User: My target is a ribonuclease P protein component from Bacteroidota: MSNGPFTLSAAERLKSKKDIDTLFRQGEAFFVYPFKVFYTFKPTQHPALQMGVSAPKKLFRQSVQRNYLKRLVREAYRLQKPALQQIQQSEGLQLQLMLVYATTGKFTYDKVYHSIGNILDKLIKKAHPGDVGDAKKEA
The starting nanobody is: DVQLQASGGGSVQAGGSLRLSCVASQNNIFKKMAGWYRQVPGSQRERVALIVLIRTAYAGSVEGRFTISRDNAKNSIYLQMNNLKPEDSAVYYCRANDGRTYWGQGTQVTVSS

Backbone model:
């Protein structure tokens, strides 16, 4: 099975309620306007990268609006994710992340695209096993 | 077998500059992921700079002072280190990952106050 670097498959979406709840309770977080970002990295023999997006009803009352806002994020992520995927695979990590709209407003695709790029740059900076080179692994 | 050869280390006074080089013995070794790491005795190896595809990332302690670059035609990556500080003293190692991880042997950088 071969997916292009810019596709976003069902397996790449974070959908498990249990996993999402765990991520909100135990994951690390940072803010990049307009998103609160929750994430975890775990070493694994079966690397995976899963992303979810939330547009809370508290901030966006219409379902059409929420679906549109989520589509903006998925498209921007799909186009920019290859570098994050490469490092996640190279470091042997399971990465799960949730992007939560944290402010009200009208968000253009260009603004979402820029914000997602900044989020991915922060995640790449954070994506490492913590113990490289002189750990128990050999070359 | 792939070998990475790091060079360019040395002694310099604080505020000075050094340029590290790392050459791979085979083509395309740095294409997907490459980086520079550093280690002082008794500490874990720390990632300093990374190129992954078209994106770069830096440790906060070196951002704005260090620049990683890649020249695929020369099978090389570089680390330009400006405004060096005594806390930058370490052995610097280059790394590549193309599905397997490869490490260079390291080059010593010593920054005196």
């Amino acid at each position: 099975m071969s997916n292009g670097p810019f596709t976003l498959s069902a397996a790449e979406r974070l959908k498990s309620k249990k996993d999402i709840d765990t991520l909100f309770r135990q994951g690390e977080a940072f803010f990049v306007y307009p998103f609160k970002v929750f994430y975890t990295f775990k070493p694994t023999q079966h690397p995976a990268l899963q992303m979810g997006v939330s547009a809370p009803k508290k901030l966006f009352r219409q379902s059409v609006q929420r679906n549109y806002l989520k589509r903006l994020v998925r498209e921007a992520y799909r186009l920019q994710k290859p570098a994050l995927q490469q490092i996640q695979q190279s470091e042997g990590l399971q990465l799960q992340l949730m992007l939560v709209y944290a402010t009200t407003g009208k968000f253009t695709y260009d603004k979402v695209y820029h914000s997602i790029g900044n989020i991915l740059d922060k995640l790449i900076k954070k994506a490492h096993p913590g113990d490289v080179g002189d750990a128990k692994k050999e070359a | 077998d792939v070998q990475l050869q790091a060079s360019g280390g040395g002694s310099v006074q604080a505020g000075g500059s050094l340029r590290l080089s790392c050459v791979a013995s085979q083509n395309n070794i740095f294409k997907k992921m490459a980086g520079w790491y550093r280690q002082v005795p008794g500490s874990q190896r720390e990632r300093v700079a990374l190129i992954v595809l078209i994106r770069t990332a830096y440790a906060g302690s070196v951002e704005g002072r260090f620049t990683i670059s890649r020249d695929n035609a020369k099978n090389s990556i570089y680390l330009q280190m400006n405004n060096l500080k005594p806390e930058d003293s370490a052995v610097y190692y280059c790394r590549a990952n193309d599905g397997r991880t490869y490490w260079g042997q390291g080059t010593q950088v010593t920054v005196s106050s």
How does it sit, numbering each chain sequentially?

Model: Its CDRs lie against a helical surface, with binder Leu50, Val52 and Leu53 covering a patch formed by target Pro82, Ala83, Gln86, Ile87 and Ile124. Around this, binder Arg55, Glu63 and Arg95 form salt bridges with target Asp121, Lys125 and Glu91, respectively. All structures and binding changes here are computed predictions, not measurements.

User: Binder Met33 in CDR1 grazes target Ile87, Ser90 and Glu91, and Leu50 in CDR2 rests on target Ile87. Is it true that Met33 to Phe with Leu50 to Tyr leaves binding unaffected?

Model: No, predicted binding drops sharply, and no reliable pose emerges. The aromatic rings may crowd the helix, though neither replacement can be blamed alone.

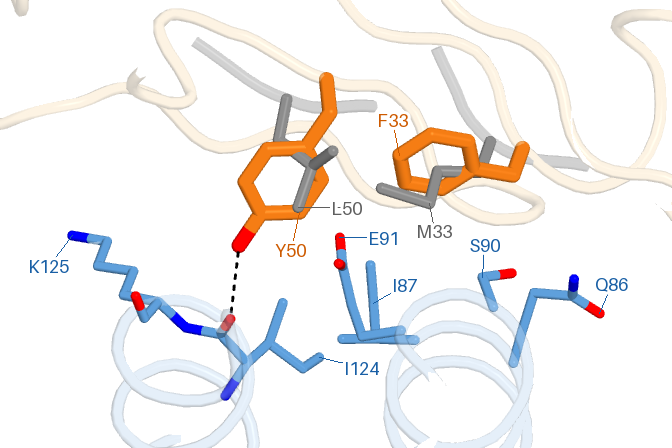
Met33 to Phe and Leu50 to Tyr near target Ile87 and Ser90, with old side chains gray, new ones orange and target residues blue. Each close-up shows one of several predicted models, with close polar atoms joined by dashes; the text follows the consensus of the predictions, so the two can differ.

User: Binder Tyr58 in CDR2 brushes target Lys125, and Arg95 in CDR3 pairs with target Glu91. Can you tell me whether Tyr58 to Trp with Arg95 to Lys damages the interface?

Model: Yes, binding is predicted to suffer badly, with no dependable placement. Lysine may not reproduce arginine's salt bridge, or tryptophan may be too bulky.

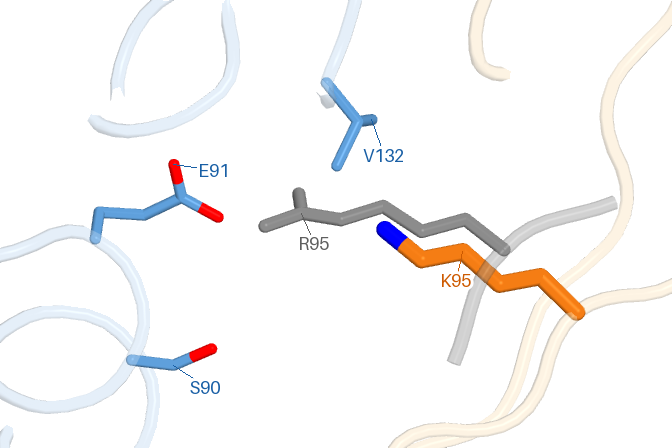
Arg95 to Lys near target Ser90 and Glu91.

User: Rank Met33 to Glu, at that light contact with the target helix, against the starting design.

Model: The variant is predicted to be stronger and becomes the parent sequence. Glu33 hydrogen-bonds to target Gln86 and Ser90 and lies against Ile87. Binder Asn97 switches its hydrogen bond from target Ser90 to Gln86, and binder Arg55 gains one to the target's Gly117 backbone. These bonds probably outweigh repulsion from nearby target Glu91.

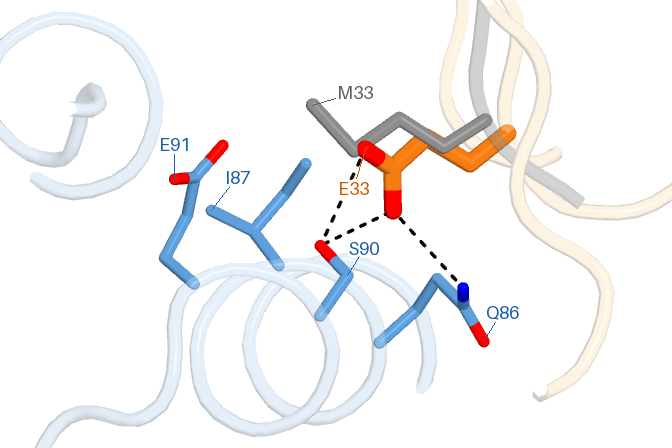
Met33 to Glu near target Gln86, Ile87, Ser90 and Glu91.

User: Binder Asn97 in CDR3 now bonds to target Gln86 and touches Ser90. Would Asn97 to Thr leave binding unchanged?

Model: No, predicted binding falls. Threonine only skims both residues, probably because its hydroxyl cannot reach as far as the amide.

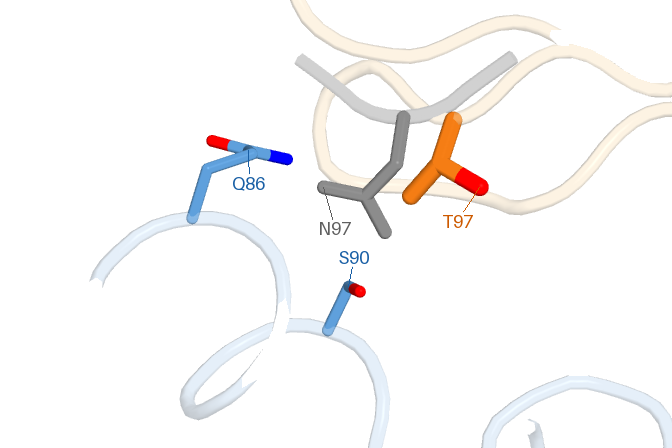
Asn97 to Thr beside target Gln86 and Ser90.

User: Binder Lys32 in CDR1 leans on target Gln86. Does Lys32 to Ser damage the interface?

Model: Yes, binding is expected to suffer. Serine hardly reaches target Gln86, and binder Asn97 loses its bond there, suggesting that lysine's long chain helps position that glutamine.

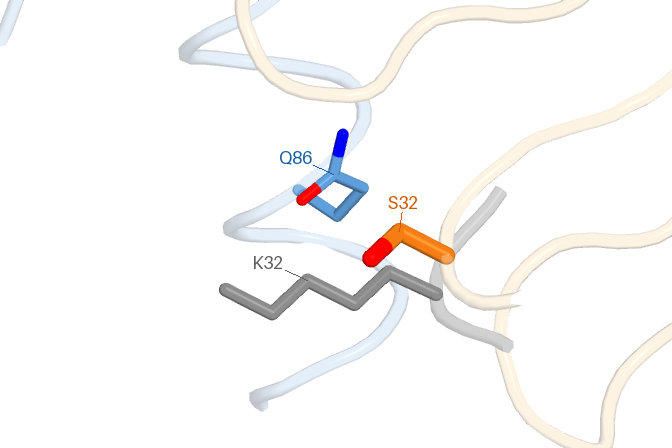
Lys32 to Ser beside target Gln86.

User: Binder Ala57 in CDR2 lightly touches target Ile124 and Lys125. Which binds more strongly, Ala57 to Gln or the parent sequence?

Model: The parent sequence, by a wide predicted margin. The variant has no trustworthy pose, so a lack of room for glutamine is only a possibility.

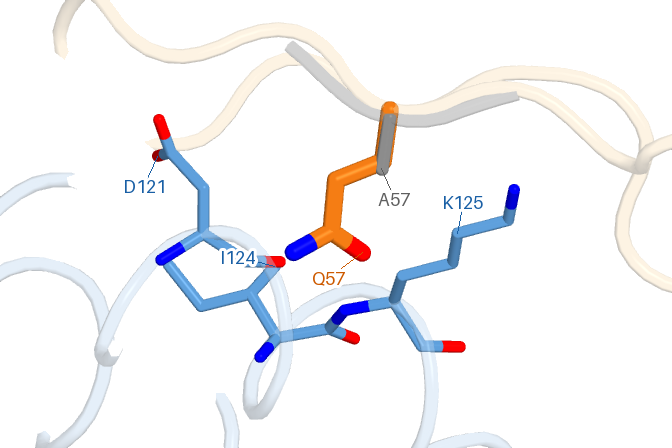
Ala57 to Gln laid onto the parent sequence's pose, near target Asp121, Ile124 and Lys125.

User: Binder Glu33 bonds to target Gln86 and Ser90, while Ala57 makes only those light contacts. Is binding unaffected by Glu33 to Thr with Ala57 to Leu?

Model: No, computed binding drops steeply. Thr33 loses both bonds. Leu57 presses against target Asp121, Ile124 and Lys125, but binder Leu50, Val52 and Leu53 each lose a hydrophobic contact. The added bulk may lift CDR2, though either replacement could be responsible.

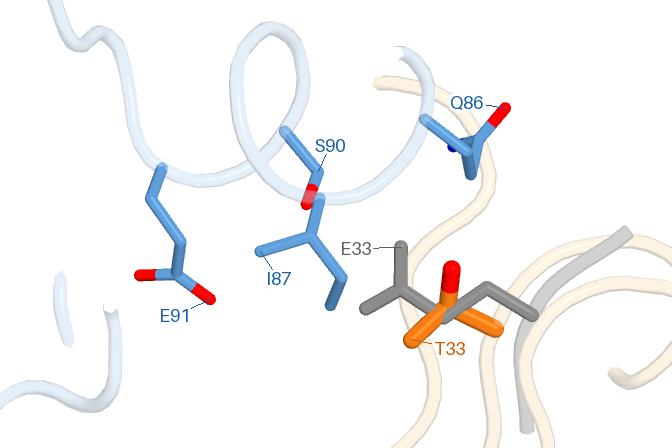
Glu33 to Thr near target Gln86, Ile87 and Ser90.

User: Binder Ala57 and Tyr58 both graze target Lys125. Would Ala57 to Val with Tyr58 to Lys harm the interface?

Model: Yes, modelled binding weakens. Val57 meets target Asp121, Ile124 and Lys125, and the Lys58 backbone bonds to that lysine. However, binder Glu63 loses its salt bridge and Asn97 its hydrogen bond, which may cost more than the new contacts supply.

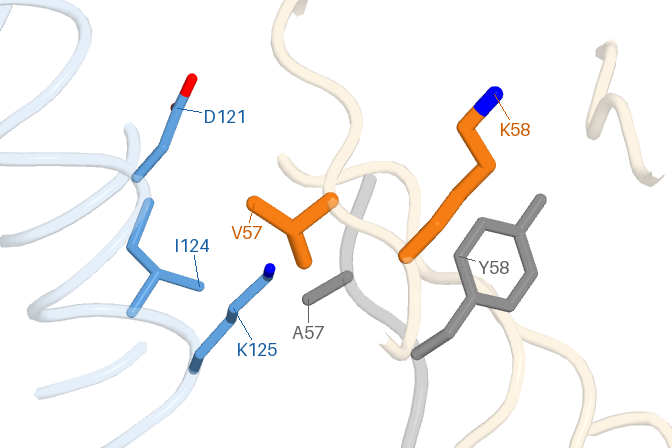
Ala57 to Val and Tyr58 to Lys near target Asp121, Ile124 and Lys125.

User: Binder Arg55 in CDR2 pairs with target Asp121, bonds to Gln80 and Gly117, and lies on Ala83 and Ile124. Binder Glu33 holds target Gln86 and Ser90. Rank Glu33 to Pro with Arg55 to Met against the parent sequence.

Model: The parent sequence is predicted to bind far more strongly. The variant cannot be placed with confidence, plausibly because neither new side chain can supply those polar bonds. Proline may also distort the backbone.

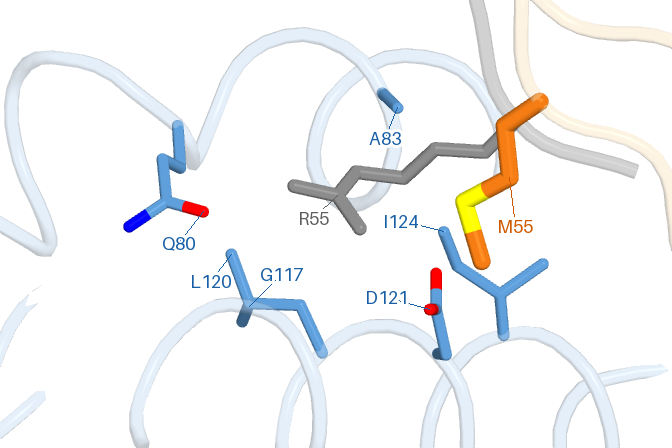
Arg55 to Met laid onto the parent sequence's pose, near target Gln80, Gly117 and Asp121.

User: Unlike Glu33, binder Asp98 in CDR3 has no lasting target contact. Is it true that Glu33 to Met with Asp98 to Val makes no difference?

Model: No, predicted binding declines. Met33 rests on target Ile87 without glutamate's hydrogen bonds, and binder Asn97 shifts back to target Ser90. Losing that network is the likely cause, although Val98, still out of contact, could contribute.

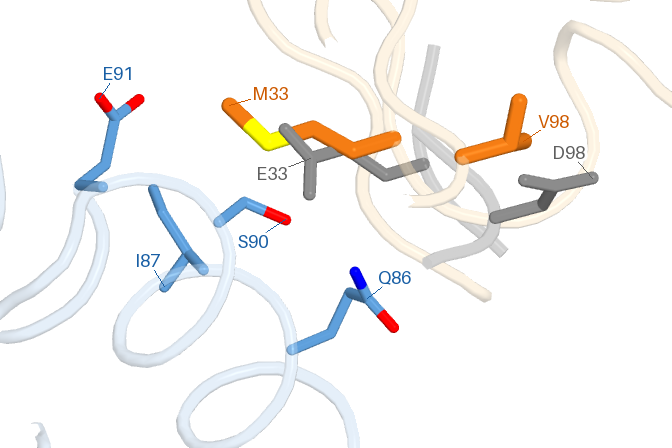
Glu33 to Met and Asp98 to Val, with target Gln86, Ile87 and Ser90.

User: Does Glu33 to Ile alone, replacing that partner of target Gln86 and Ser90, damage the interface?

Model: Yes, computed binding suffers. Isoleucine still fits against target Gln86 and Ile87, but its side chain cannot hydrogen-bond, and binder Lys32 and Val52 lose contacts. Packing alone seems a poor substitute here.

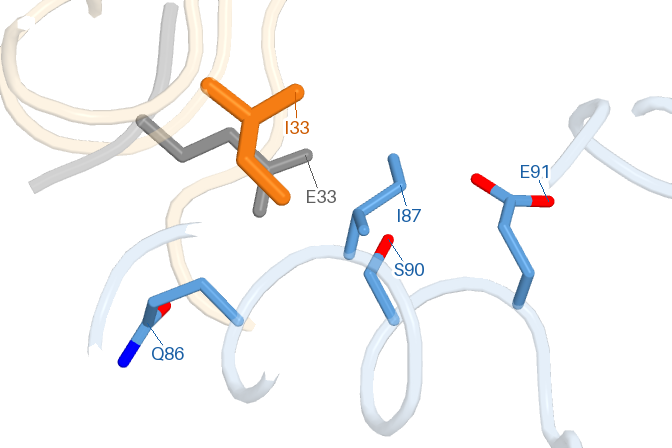
Glu33 to Ile near target Gln86, Ile87 and Ser90.

User: Binder Glu33 and Asn97 both bond to target Gln86. How does Glu33 to Tyr with Asn97 to Gln rank against the parent sequence?

Model: The parent sequence is much stronger in the prediction. Tyr33 bonds to target Glu91 and both new residues touch Ser90, but neither bonds to Gln86. Length and geometry probably matter as well as polarity.

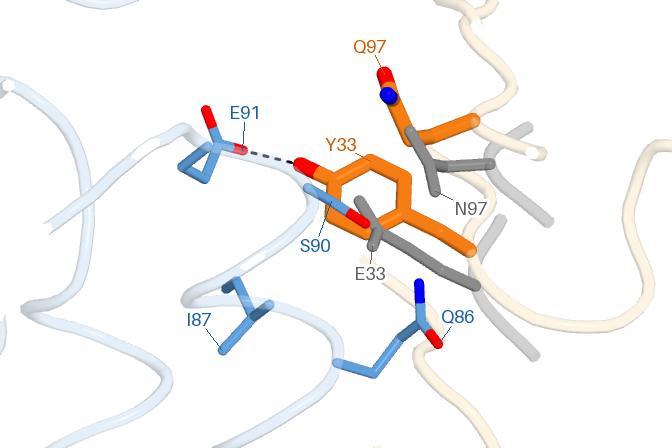
Glu33 to Tyr and Asn97 to Gln near target Gln86, Ser90 and Glu91.

User: Binder Tyr58 only brushes target Lys125. Would Tyr58 to Lys alone leave binding intact?

Model: No, binding is predicted to drop. The light touch remains, but binder Glu63 loses its salt bridge to target Lys125, and binder Lys32 and Arg47 lose packing. Both Lys58 variants lack that bridge, so the added positive charge may compete for Glu63.

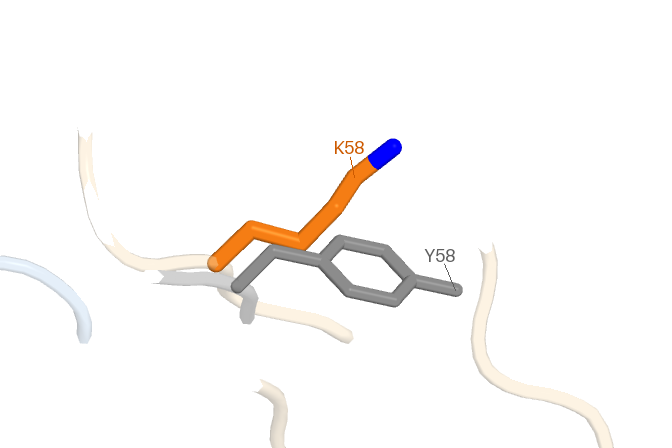
Tyr58 to Lys, with no target residue close enough to draw.

User: Binder Ile54 and Thr56 in CDR2 make no consistent target contact. Do Ile54 to Gln and Thr56 to Ile together damage the interface?

Model: No, they are predicted to benefit binding, and this variant becomes the parent sequence. Neither new residue steadily touches the target, so contacts do not explain the gain. One or both might favor the loop's bound shape.

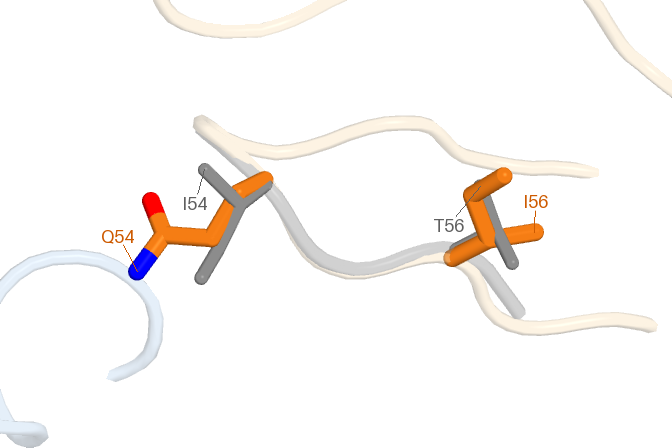
Ile54 to Gln and Thr56 to Ile, with no target residue close enough to draw.

User: Binder Leu50 sits on target Ile87, and Tyr58 skims target Lys125. Rank Leu50 to Asn with Tyr58 to Phe against the new parent sequence.

Model: The parent sequence has far stronger predicted binding, and the variant finds no convincing pose. A polar amide probably suits the target's hydrophobic Ile87 poorly, though losing tyrosine's hydroxyl may also matter.

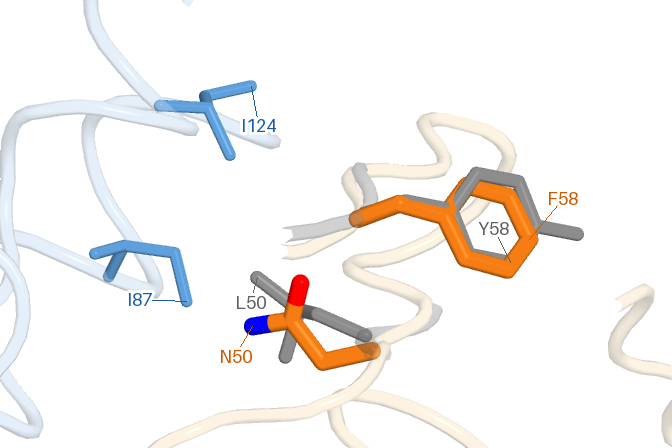
Leu50 to Asn and Tyr58 to Phe laid onto the parent sequence's pose, near target Ile87 and Ile124.

User: Which design comes out best, and what does this target want?

Model: The best carries Met33 to Glu, Ile54 to Gln and Thr56 to Ile: DVQLQASGGGSVQAGGSLRLSCVASQNNIFKKEAGWYRQVPGSQRERVALIVLQRIAYAGSVEGRFTISRDNAKNSIYLQMNNLKPEDSAVYYCRANDGRTYWGQGTQVTVSS

Its predicted binding is far better than the starting design's, with moderate confidence in the interface.

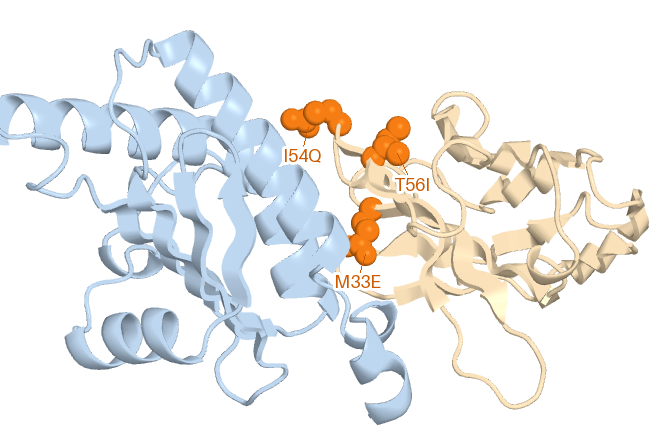
The final complex, with the target pale blue, the binder pale orange and side chains that differ from the start as orange spheres.

The predictions favor a hydrophobic center, with binder Leu50, Val52 and Leu53 over target Pro82, Ala83, Ile87 and Ile124. Beside it, they favor surrounding target Gln86 with hydrogen bonds from binder Glu33 and Asn97 and the long chain of Lys32. Complementary charges complete the site: binder Arg55, Glu63 and Arg95 face target Asp121, Lys125 and Glu91, while the binder's framework Arg47 bonds to the target backbone at Ile124 and Lys125.

They also favor a small residue at binder position 57, tyrosine at 58, and Gln54 with Ile56. They disfavor giving up the hydrogen bonds to target Gln86, shortening binder Lys32 or placing lysine at 58. Replacing binder Leu50, Arg55 or Arg95 looks risky too, although that evidence comes only from paired replacements.